Researcher: The surface this nanobody covers is a mostly helical face of a Leptolyngbya group Nuclease A inhibitor family protein, mixing hydrophobic and charged side chains.

Target: MQKKYQTQELVTLLQRLVEGLTWMSETDASLHVVYWDNSMVIKSSEQLLQQTQHPLTAVVGVEEVDQFFEPAVTEQDWFGEEEKETAARYRSLLSVLRQHLSHLKVYRVGEVEIDVYVLGRTEADSVVGIATQIVET

Starting nanobody: QVQLQESGGGLVQAGGSLRLSCAASGNIDDDFLLGWYRQAPGKEREFVAGIYRSSTFYADSVKGRFTISRDNAKNTVYLQMNSLKPEDTAVYYCAAEDFSNRAFYWGQGTQVTVSS

Backbone model:
Amino acid sequence: MQKKYQTQELVTLLQRLVEGLTWMSETDASLHVVYWDNSMVIKSSEQLLQQTQHPLTAVVGVEEVDQFFEPAVTEQDWFGEEEKETAARYRSLLSVLRQHLSHLKVYRVGEVEIDVYVLGRTEADSVVGIATQIVET
Amino acid sequence: QVQLQESGGGLVQAGGSLRLSCAASGNIDDDFLLGWYRQAPGKEREFVAGIYRSSTFYADSVKGRFTISRDNAKNTVYLQMNSLKPEDTAVYYCAAEDFSNRAFYWGQGTQVTVSS
């Protein structure tokens, strides 16, 4: 099986996993899949900013993936069945990302309205991941 | 619409093997993500393994030791667990995510106990 076919299967699975999910912050935002056929994008802040069409002066933060996902995958005592199902979906998403991507990191671009990119590299040297938006004041 | 029933749990010595089965009632197509989760006492339920079409994926703690597979003719998902460790002791749950209908189904769980 060629690496391009494996990458496309990963993208398809990620698209199914994020369909209908929202990331909750001060606003809710949908999640969408990112696929860039160039691993240079995550080698520097400047290349990420260019790829995502942000000003080169934009603030870029980097976060570990477990830290970013922790609120989405952690069950609280008050969780009912719907909340537990949503957490399970985020656990599946995180597991797929970890299984298939190396150098997996979370990139935060901007302030207050923050574009978030959870990105890693495939064996085919592409960048794959998910993107969403959060609001933090 | 989909009911899941696990079987194959039990007591096994460390280093041993066990095979879990999850029988599904109802129609499962290729747009389902099928998987296994586990929960040890006092811990959160954690992901173990999943299968979607031709793709399989595993938690880091079980890679190389556990294998997920499916038999579409029997509507059954399997978890082959090899080189078992006491840390694998948990209730194991089968799960099915139906992407087309946005539904998530859990089994009732089967106990796996690994003695040292």

Modeller: Every structure and outcome here is computed, and none comes from measuring affinity. Numbering runs sequentially along each chain, not by an antibody scheme. All mutations are in the binder, and each round is compared with the parent sequence, the best design so far.

Researcher: In CDR2, S55 hydrogen-bonds to target E9, R53 grazes target T12, and T56 grazes target Q99 and H100. Does R53E+S55G+T56P enhance binding?

Modeller: No, predicted binding falls, and no reliable pose emerges. Glycine removes a hydroxyl and proline may distort the backbone, but neither effect is separable from the charge reversal.

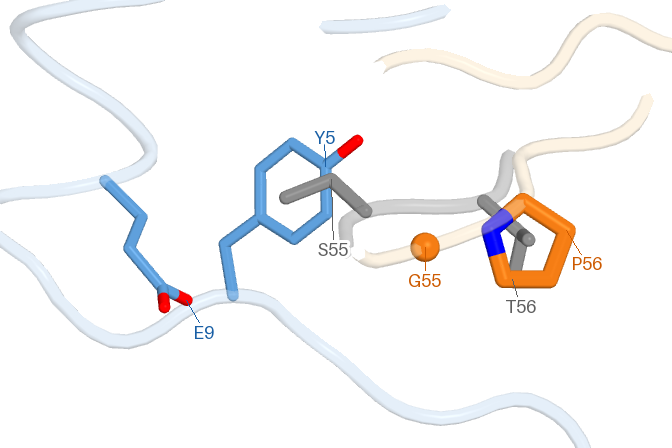
T56P and S55G near target Y5 and E9, with old side chains gray, new ones orange and target residues blue. Here and below, any dashes link polar atoms that lie close in one sampled model; the text follows the consensus of the predictions, so the two can differ.

Researcher: D31 in CDR1 forms a salt bridge with target R16, and Y58 in CDR2 has a backbone hydrogen bond to target Q99. Does D31R+Y58R improve affinity?

Modeller: No, predicted affinity drops, and the binder's placement is uncertain. R31 might repel target R16, though Y58R could also contribute.

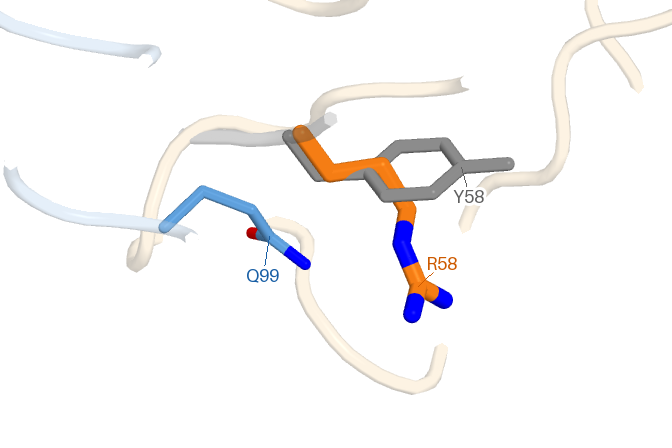
Y58R overlaid on the parent pose beside target Q99.

Researcher: Is D31T+F57Y worth pursuing? D31 pairs with target R16, while F57 in CDR2 rests against target S95, V96 and Q99.

Modeller: No, it is predicted to bind worse, without a dependable pose. Either the lost charge or the added ring hydroxyl could be responsible.

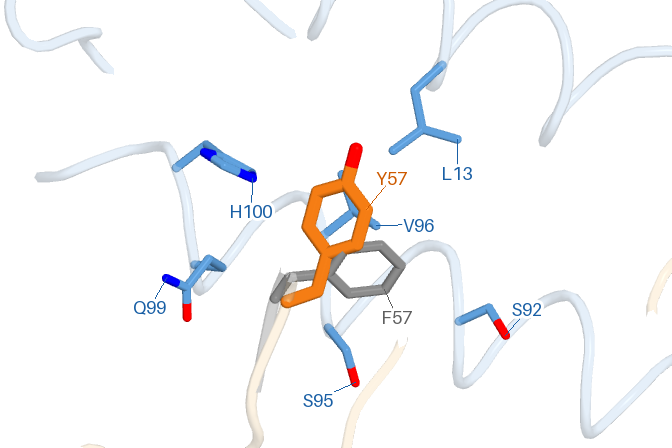
F57Y overlaid on the parent pose among target L13, S92, S95, V96, Q99 and H100.

Researcher: Predict how D31N alone, changing the partner of target R16, affects complex formation.

Modeller: Complex formation is predicted to be disfavoured, with no trustworthy pose. Asparagine is about the size of aspartate but uncharged, which suggests that the negative charge matters.

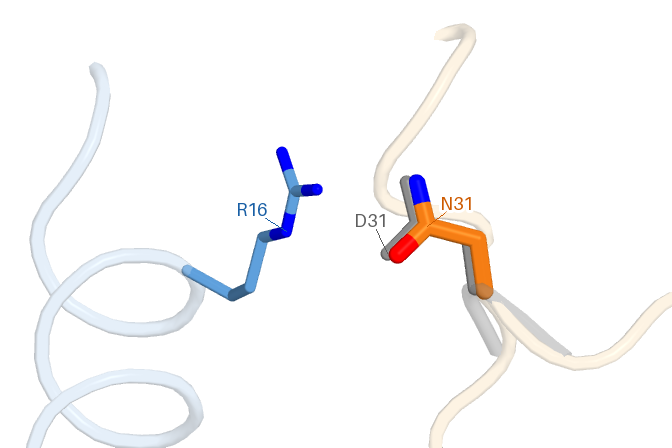
D31N beside target R16.

Researcher: Is D31E+Y58F+S100T neutral for binding? D31 pairs with target R16, S100 in CDR3 brushes that arginine, and Y58 bonds to target Q99.

Modeller: Yes, it is predicted to be about neutral, so the parent sequence stays. E31 keeps the salt bridge and lies against target R16, which probably explains the tolerance. F58 only grazes target Q99, T100 has no steady contact, and binder R53 comes near the like-charged target R16.

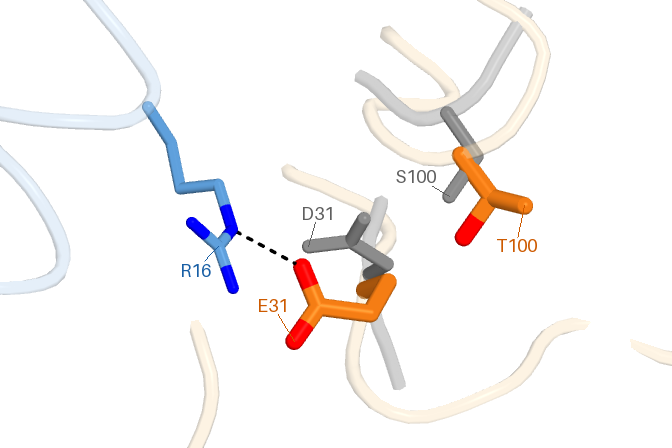
D31E and S100T beside target R16.

Researcher: D31 pairs with target R16, Y52 in CDR2 leans on target L13, and R102 in CDR3 skims target E19 and G20. Does D31N+Y52F+R102S enhance binding?

Modeller: No, modelled binding is reduced, and the pose is unresolved. D31N alone is already unfavourable, so this says little about its companions.

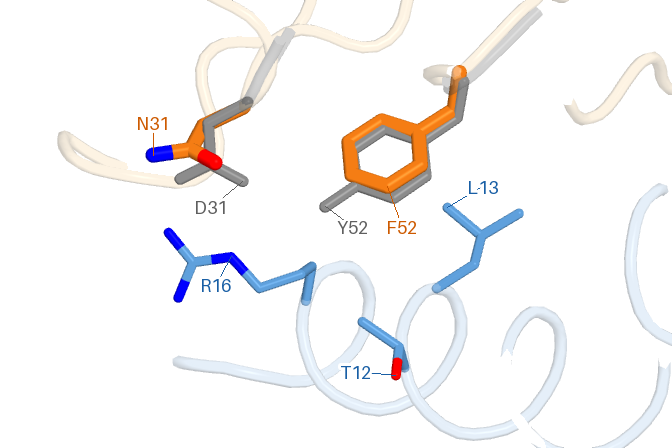
Y52F and D31N overlaid on the parent pose near target T12, L13 and R16.

Researcher: Tell me whether Y52L+Y58H improves affinity. These tyrosines contact target L13 and Q99, respectively.

Modeller: No, computed affinity drops, and no convincing pose appears. The smaller side chains may fit less well, but neither mutation is isolated.

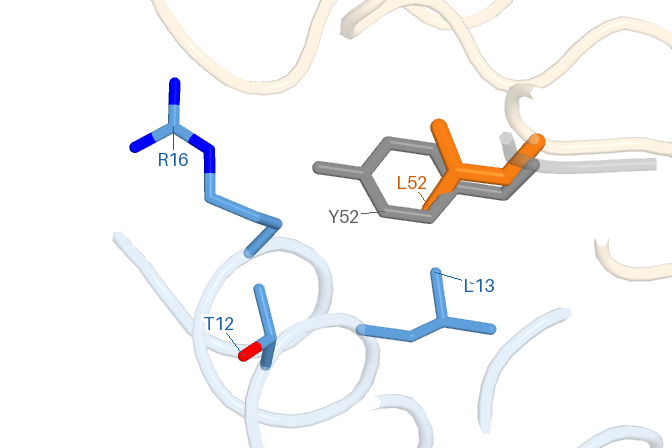
Y52L overlaid on the parent pose near target T12, L13 and R16.

Researcher: Is D31N+F57Y worth pursuing? It changes the partner of target R16 and the ring against target S95, V96 and Q99.

Modeller: No, it is expected to bind worse, with no settled placement. The lost charge could suffice to explain that. Y57 does not rescue it, and its own effect remains unknown.

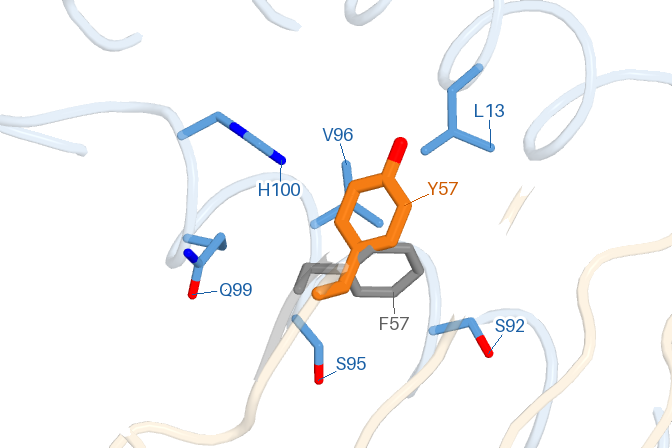
F57Y overlaid on the parent pose near target residues including S95, V96 and Q99.

Researcher: S54 and S55 in CDR2 both hydrogen-bond to target E9, while N101 in CDR3 has no steady contact. What does S54T+S55L+N101R do to complex formation?

Modeller: It is predicted to be strongly favoured, and this becomes the parent sequence. T54 sits against target E9 with side-chain and backbone hydrogen bonds, and L55 nestles among target E9, L10, L13 and H100. R101 finds no steady partner. Binder T56 gains a backbone hydrogen bond to target H100, while binder F104 leaves target E85, A88 and R89. Burying the target leucines plausibly drives the gain, though the mutations arrive together.

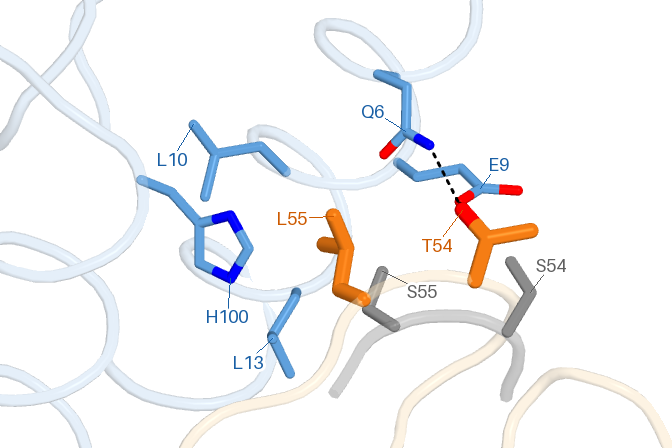
S55L and S54T among target Q6, E9, L10, L13 and H100.

Researcher: L33 in CDR1 only just reaches target L17. Is L33Y neutral?

Modeller: No, it is predicted to be very detrimental. Y33 merely brushes target S92, while binder F57 gains contact with target L13 and H100. The bulky ring may disturb its neighbours, but the contacts do not explain so large a loss.

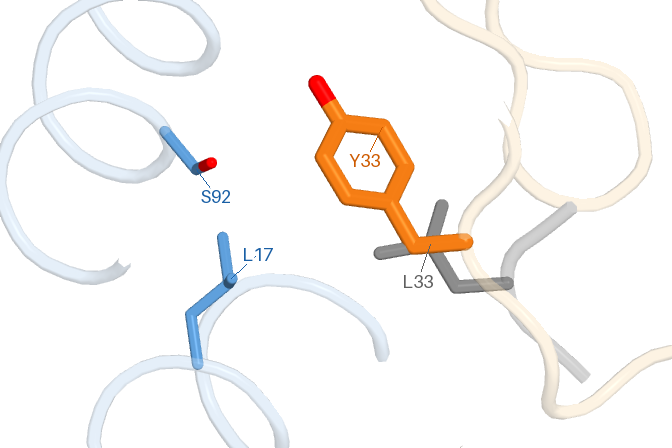
L33Y with target L17 and S92.

Researcher: Y58 has its backbone hydrogen bond to target Q99. Does Y58W enhance binding?

Modeller: Yes, predicted binding improves, and W58 joins the parent sequence. It keeps that bond and also lies against target Q99, probably because the larger ring offers more surface.

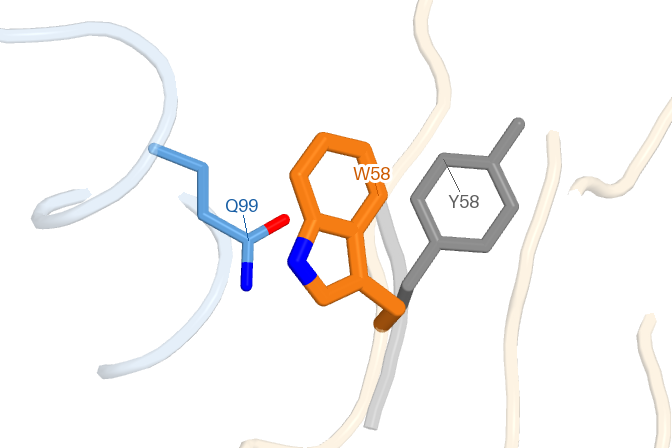
Y58W beside target Q99.

Researcher: D31 still pairs with target R16, and F57 now rests on target S92 and V96. Does D31Q+F57R improve affinity?

Modeller: No, predicted affinity drops sharply, leaving no credible pose. Removing the acid and putting a charge near hydrophobic target V96 could both be costly.

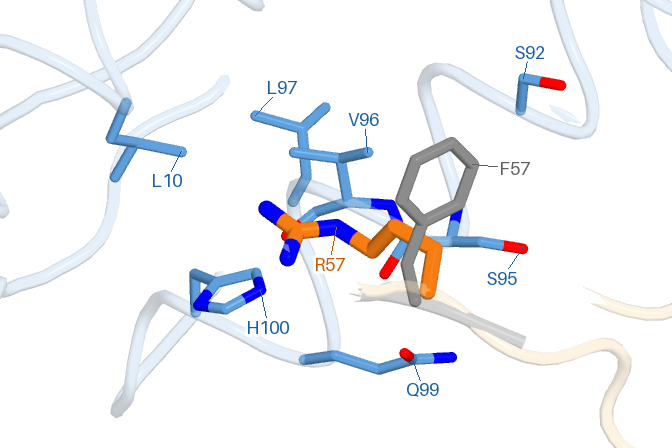
F57R overlaid on the parent pose near target residues including S92, V96 and H100.

Researcher: Is F57S worth pursuing, given that ring's contacts with target S92 and V96?

Modeller: Not for binding, which is predicted to be about unchanged, so the parent sequence keeps F57. The pose shifts, and S57 hydrogen-bonds to target Q99 and touches Q99 and H100. Binder L33, F47 and L55 gain interactions with target L13, Q99 and E9, respectively. These may offset the loss of binder E44's salt bridge to target K84, and of binder Y52 and R53 contacts with target T12 and E9.

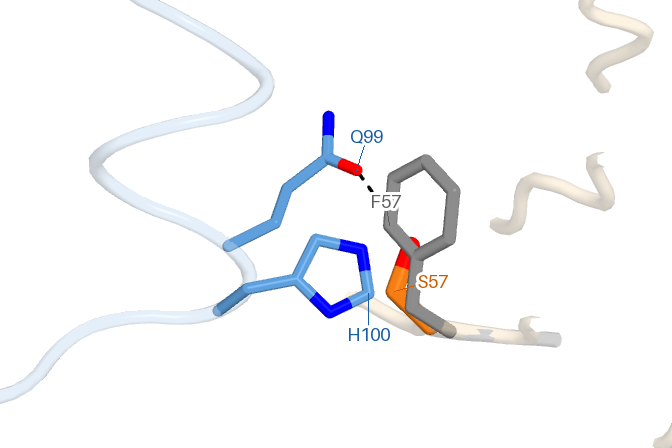
F57S near target Q99 and H100, with the old binder overlaid on the new pose.

Researcher: W58 lies against target Q99 and bonds to it through the backbone. Predict the effect of W58I on complex formation.

Modeller: It is predicted to be strongly disfavoured. I58 only skims target S95 and Q99, binder E44 loses target K84, and binder F57 loses target S92. An aromatic ring may support this arrangement better than a branched aliphatic side chain.

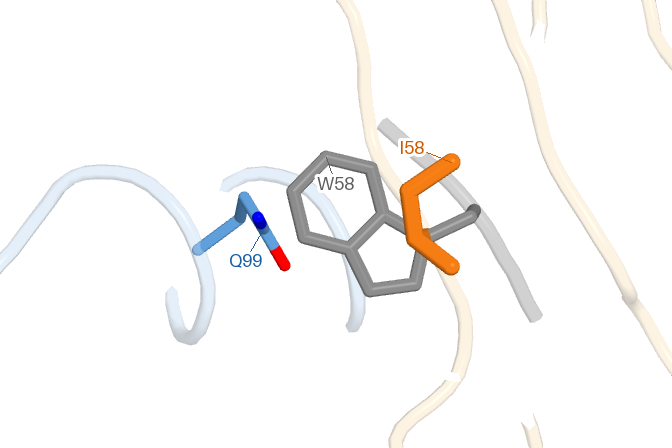
W58I beside target Q99.

Researcher: Is D31I, replacing the salt-bridge partner of target R16, neutral for binding?

Modeller: No, it is computed to be highly detrimental, with no reliable pose. Isoleucine cannot pair with arginine's charge, which is the likely cause.

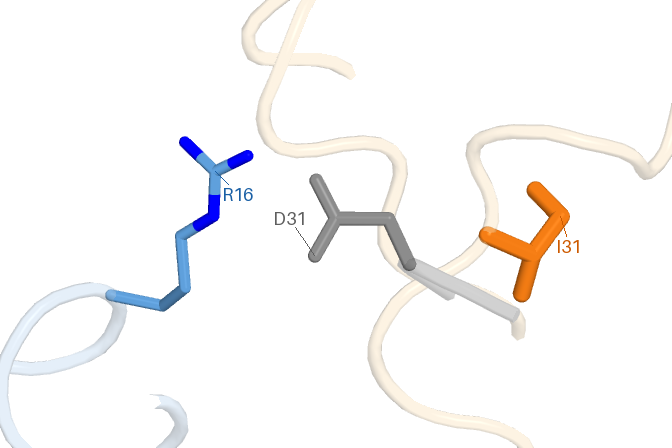
D31I overlaid on the parent pose beside target R16.

Researcher: R53 touches target E9, T56 has a backbone bond to target H100, and E97 in CDR3 forms a salt bridge with target R89. Does R53S+T56L+E97R enhance binding?

Modeller: No, predicted binding is greatly reduced. S53 hydrogen-bonds to target E9 and L56 keeps the backbone bond, but R97 puts positive charge beside target R89. Binder T54 loses its backbone bond to target E9, and binder F57 leaves target S92. Repulsion is a plausible cause, though E97R is not isolated.

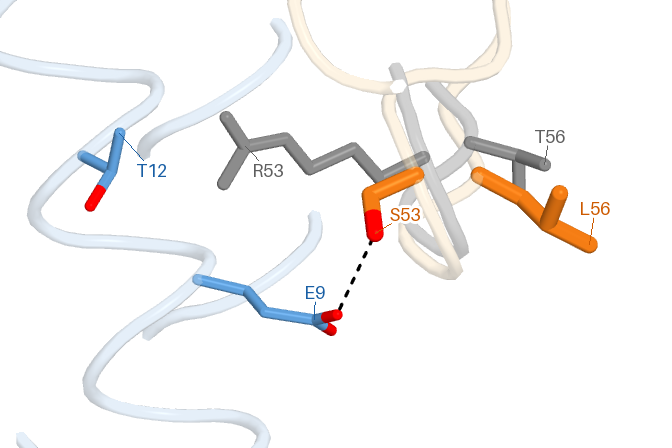
R53S and T56L with target E9 and T12.

Researcher: Does D31Q by itself, at the salt bridge to target R16, improve affinity?

Modeller: No, modelled affinity falls steeply. Q31 holds no steady contact, binder E97 loses target R89, and binder F57 trades target S92 for L13. A new salt bridge from binder R102 to target E19 does not compensate. Since similarly sized glutamate keeps the bridge to target R16, charge again seems decisive.

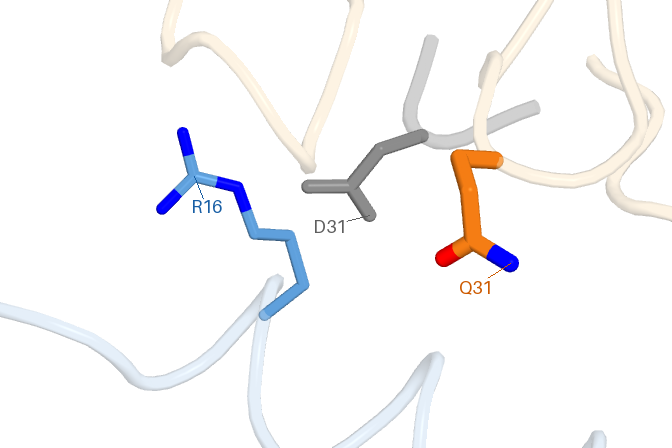
D31Q beside target R16.

Researcher: L55 sits among target E9, L10, L13 and H100, and W58 lies against target Q99. Is L55V+W58Y worth pursuing?

Modeller: Yes, it is predicted to bind better and becomes the parent sequence. V55 keeps the same partners, Y58 retains just the backbone bond, and binder framework K63 now touches target Q99. Because W58Y restores the earlier tyrosine, only L55V separates this from the parent sequence before Y58W. Valine therefore seems responsible, perhaps through a more compact fit.

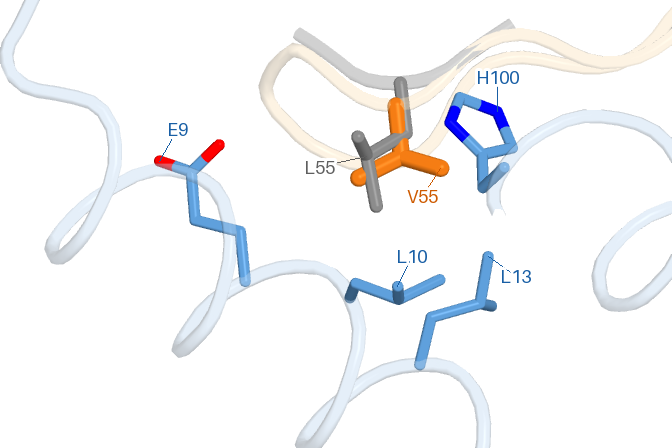
L55V among target E9, L10, L13 and H100.

Researcher: Which design is best overall?

Modeller: The one carrying S54T+S55V+N101R, with a confidently modelled interface and far better predicted binding than the start.

Final nanobody: QVQLQESGGGLVQAGGSLRLSCAASGNIDDDFLLGWYRQAPGKEREFVAGIYRTVTFYADSVKGRFTISRDNAKNTVYLQMNSLKPEDTAVYYCAAEDFSRRAFYWGQGTQVTVSS

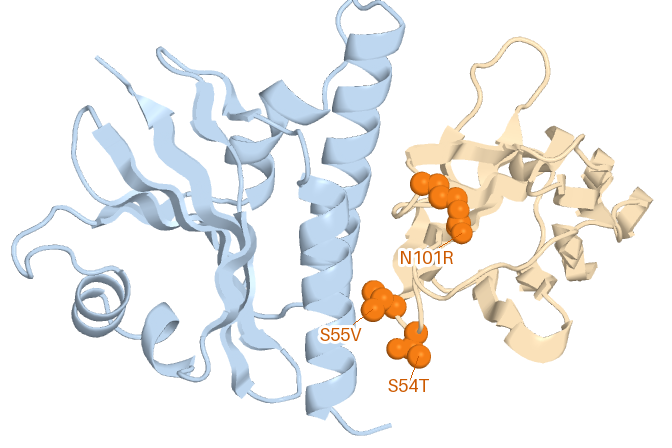
The final complex, with the target pale blue, the binder pale orange and side chains that differ from the start as orange spheres.

Researcher: What does this target want from a binder?

Modeller: The predictions favour an interface centred on CDR2, with threonine at binder position 54 bonding to target E9 and a hydrophobic residue at 55, preferably valine, against target L10, L13 and H100. Binder 56 and 58 supply backbone bonds to target H100 and Q99, with tyrosine or tryptophan suiting 58. Binder Y52, F57 and F99 cover target L13, although serine is tolerated at 57.

They also favour acids facing the target's basic residues, most clearly at binder 31 opposite target R16. Binder E97, D60 and E44 likewise pair with target R89, R98 and K84. The predictions argue against removing the charge at binder 31, tyrosine at 33, isoleucine at 58 and, less certainly, a positive charge at 97.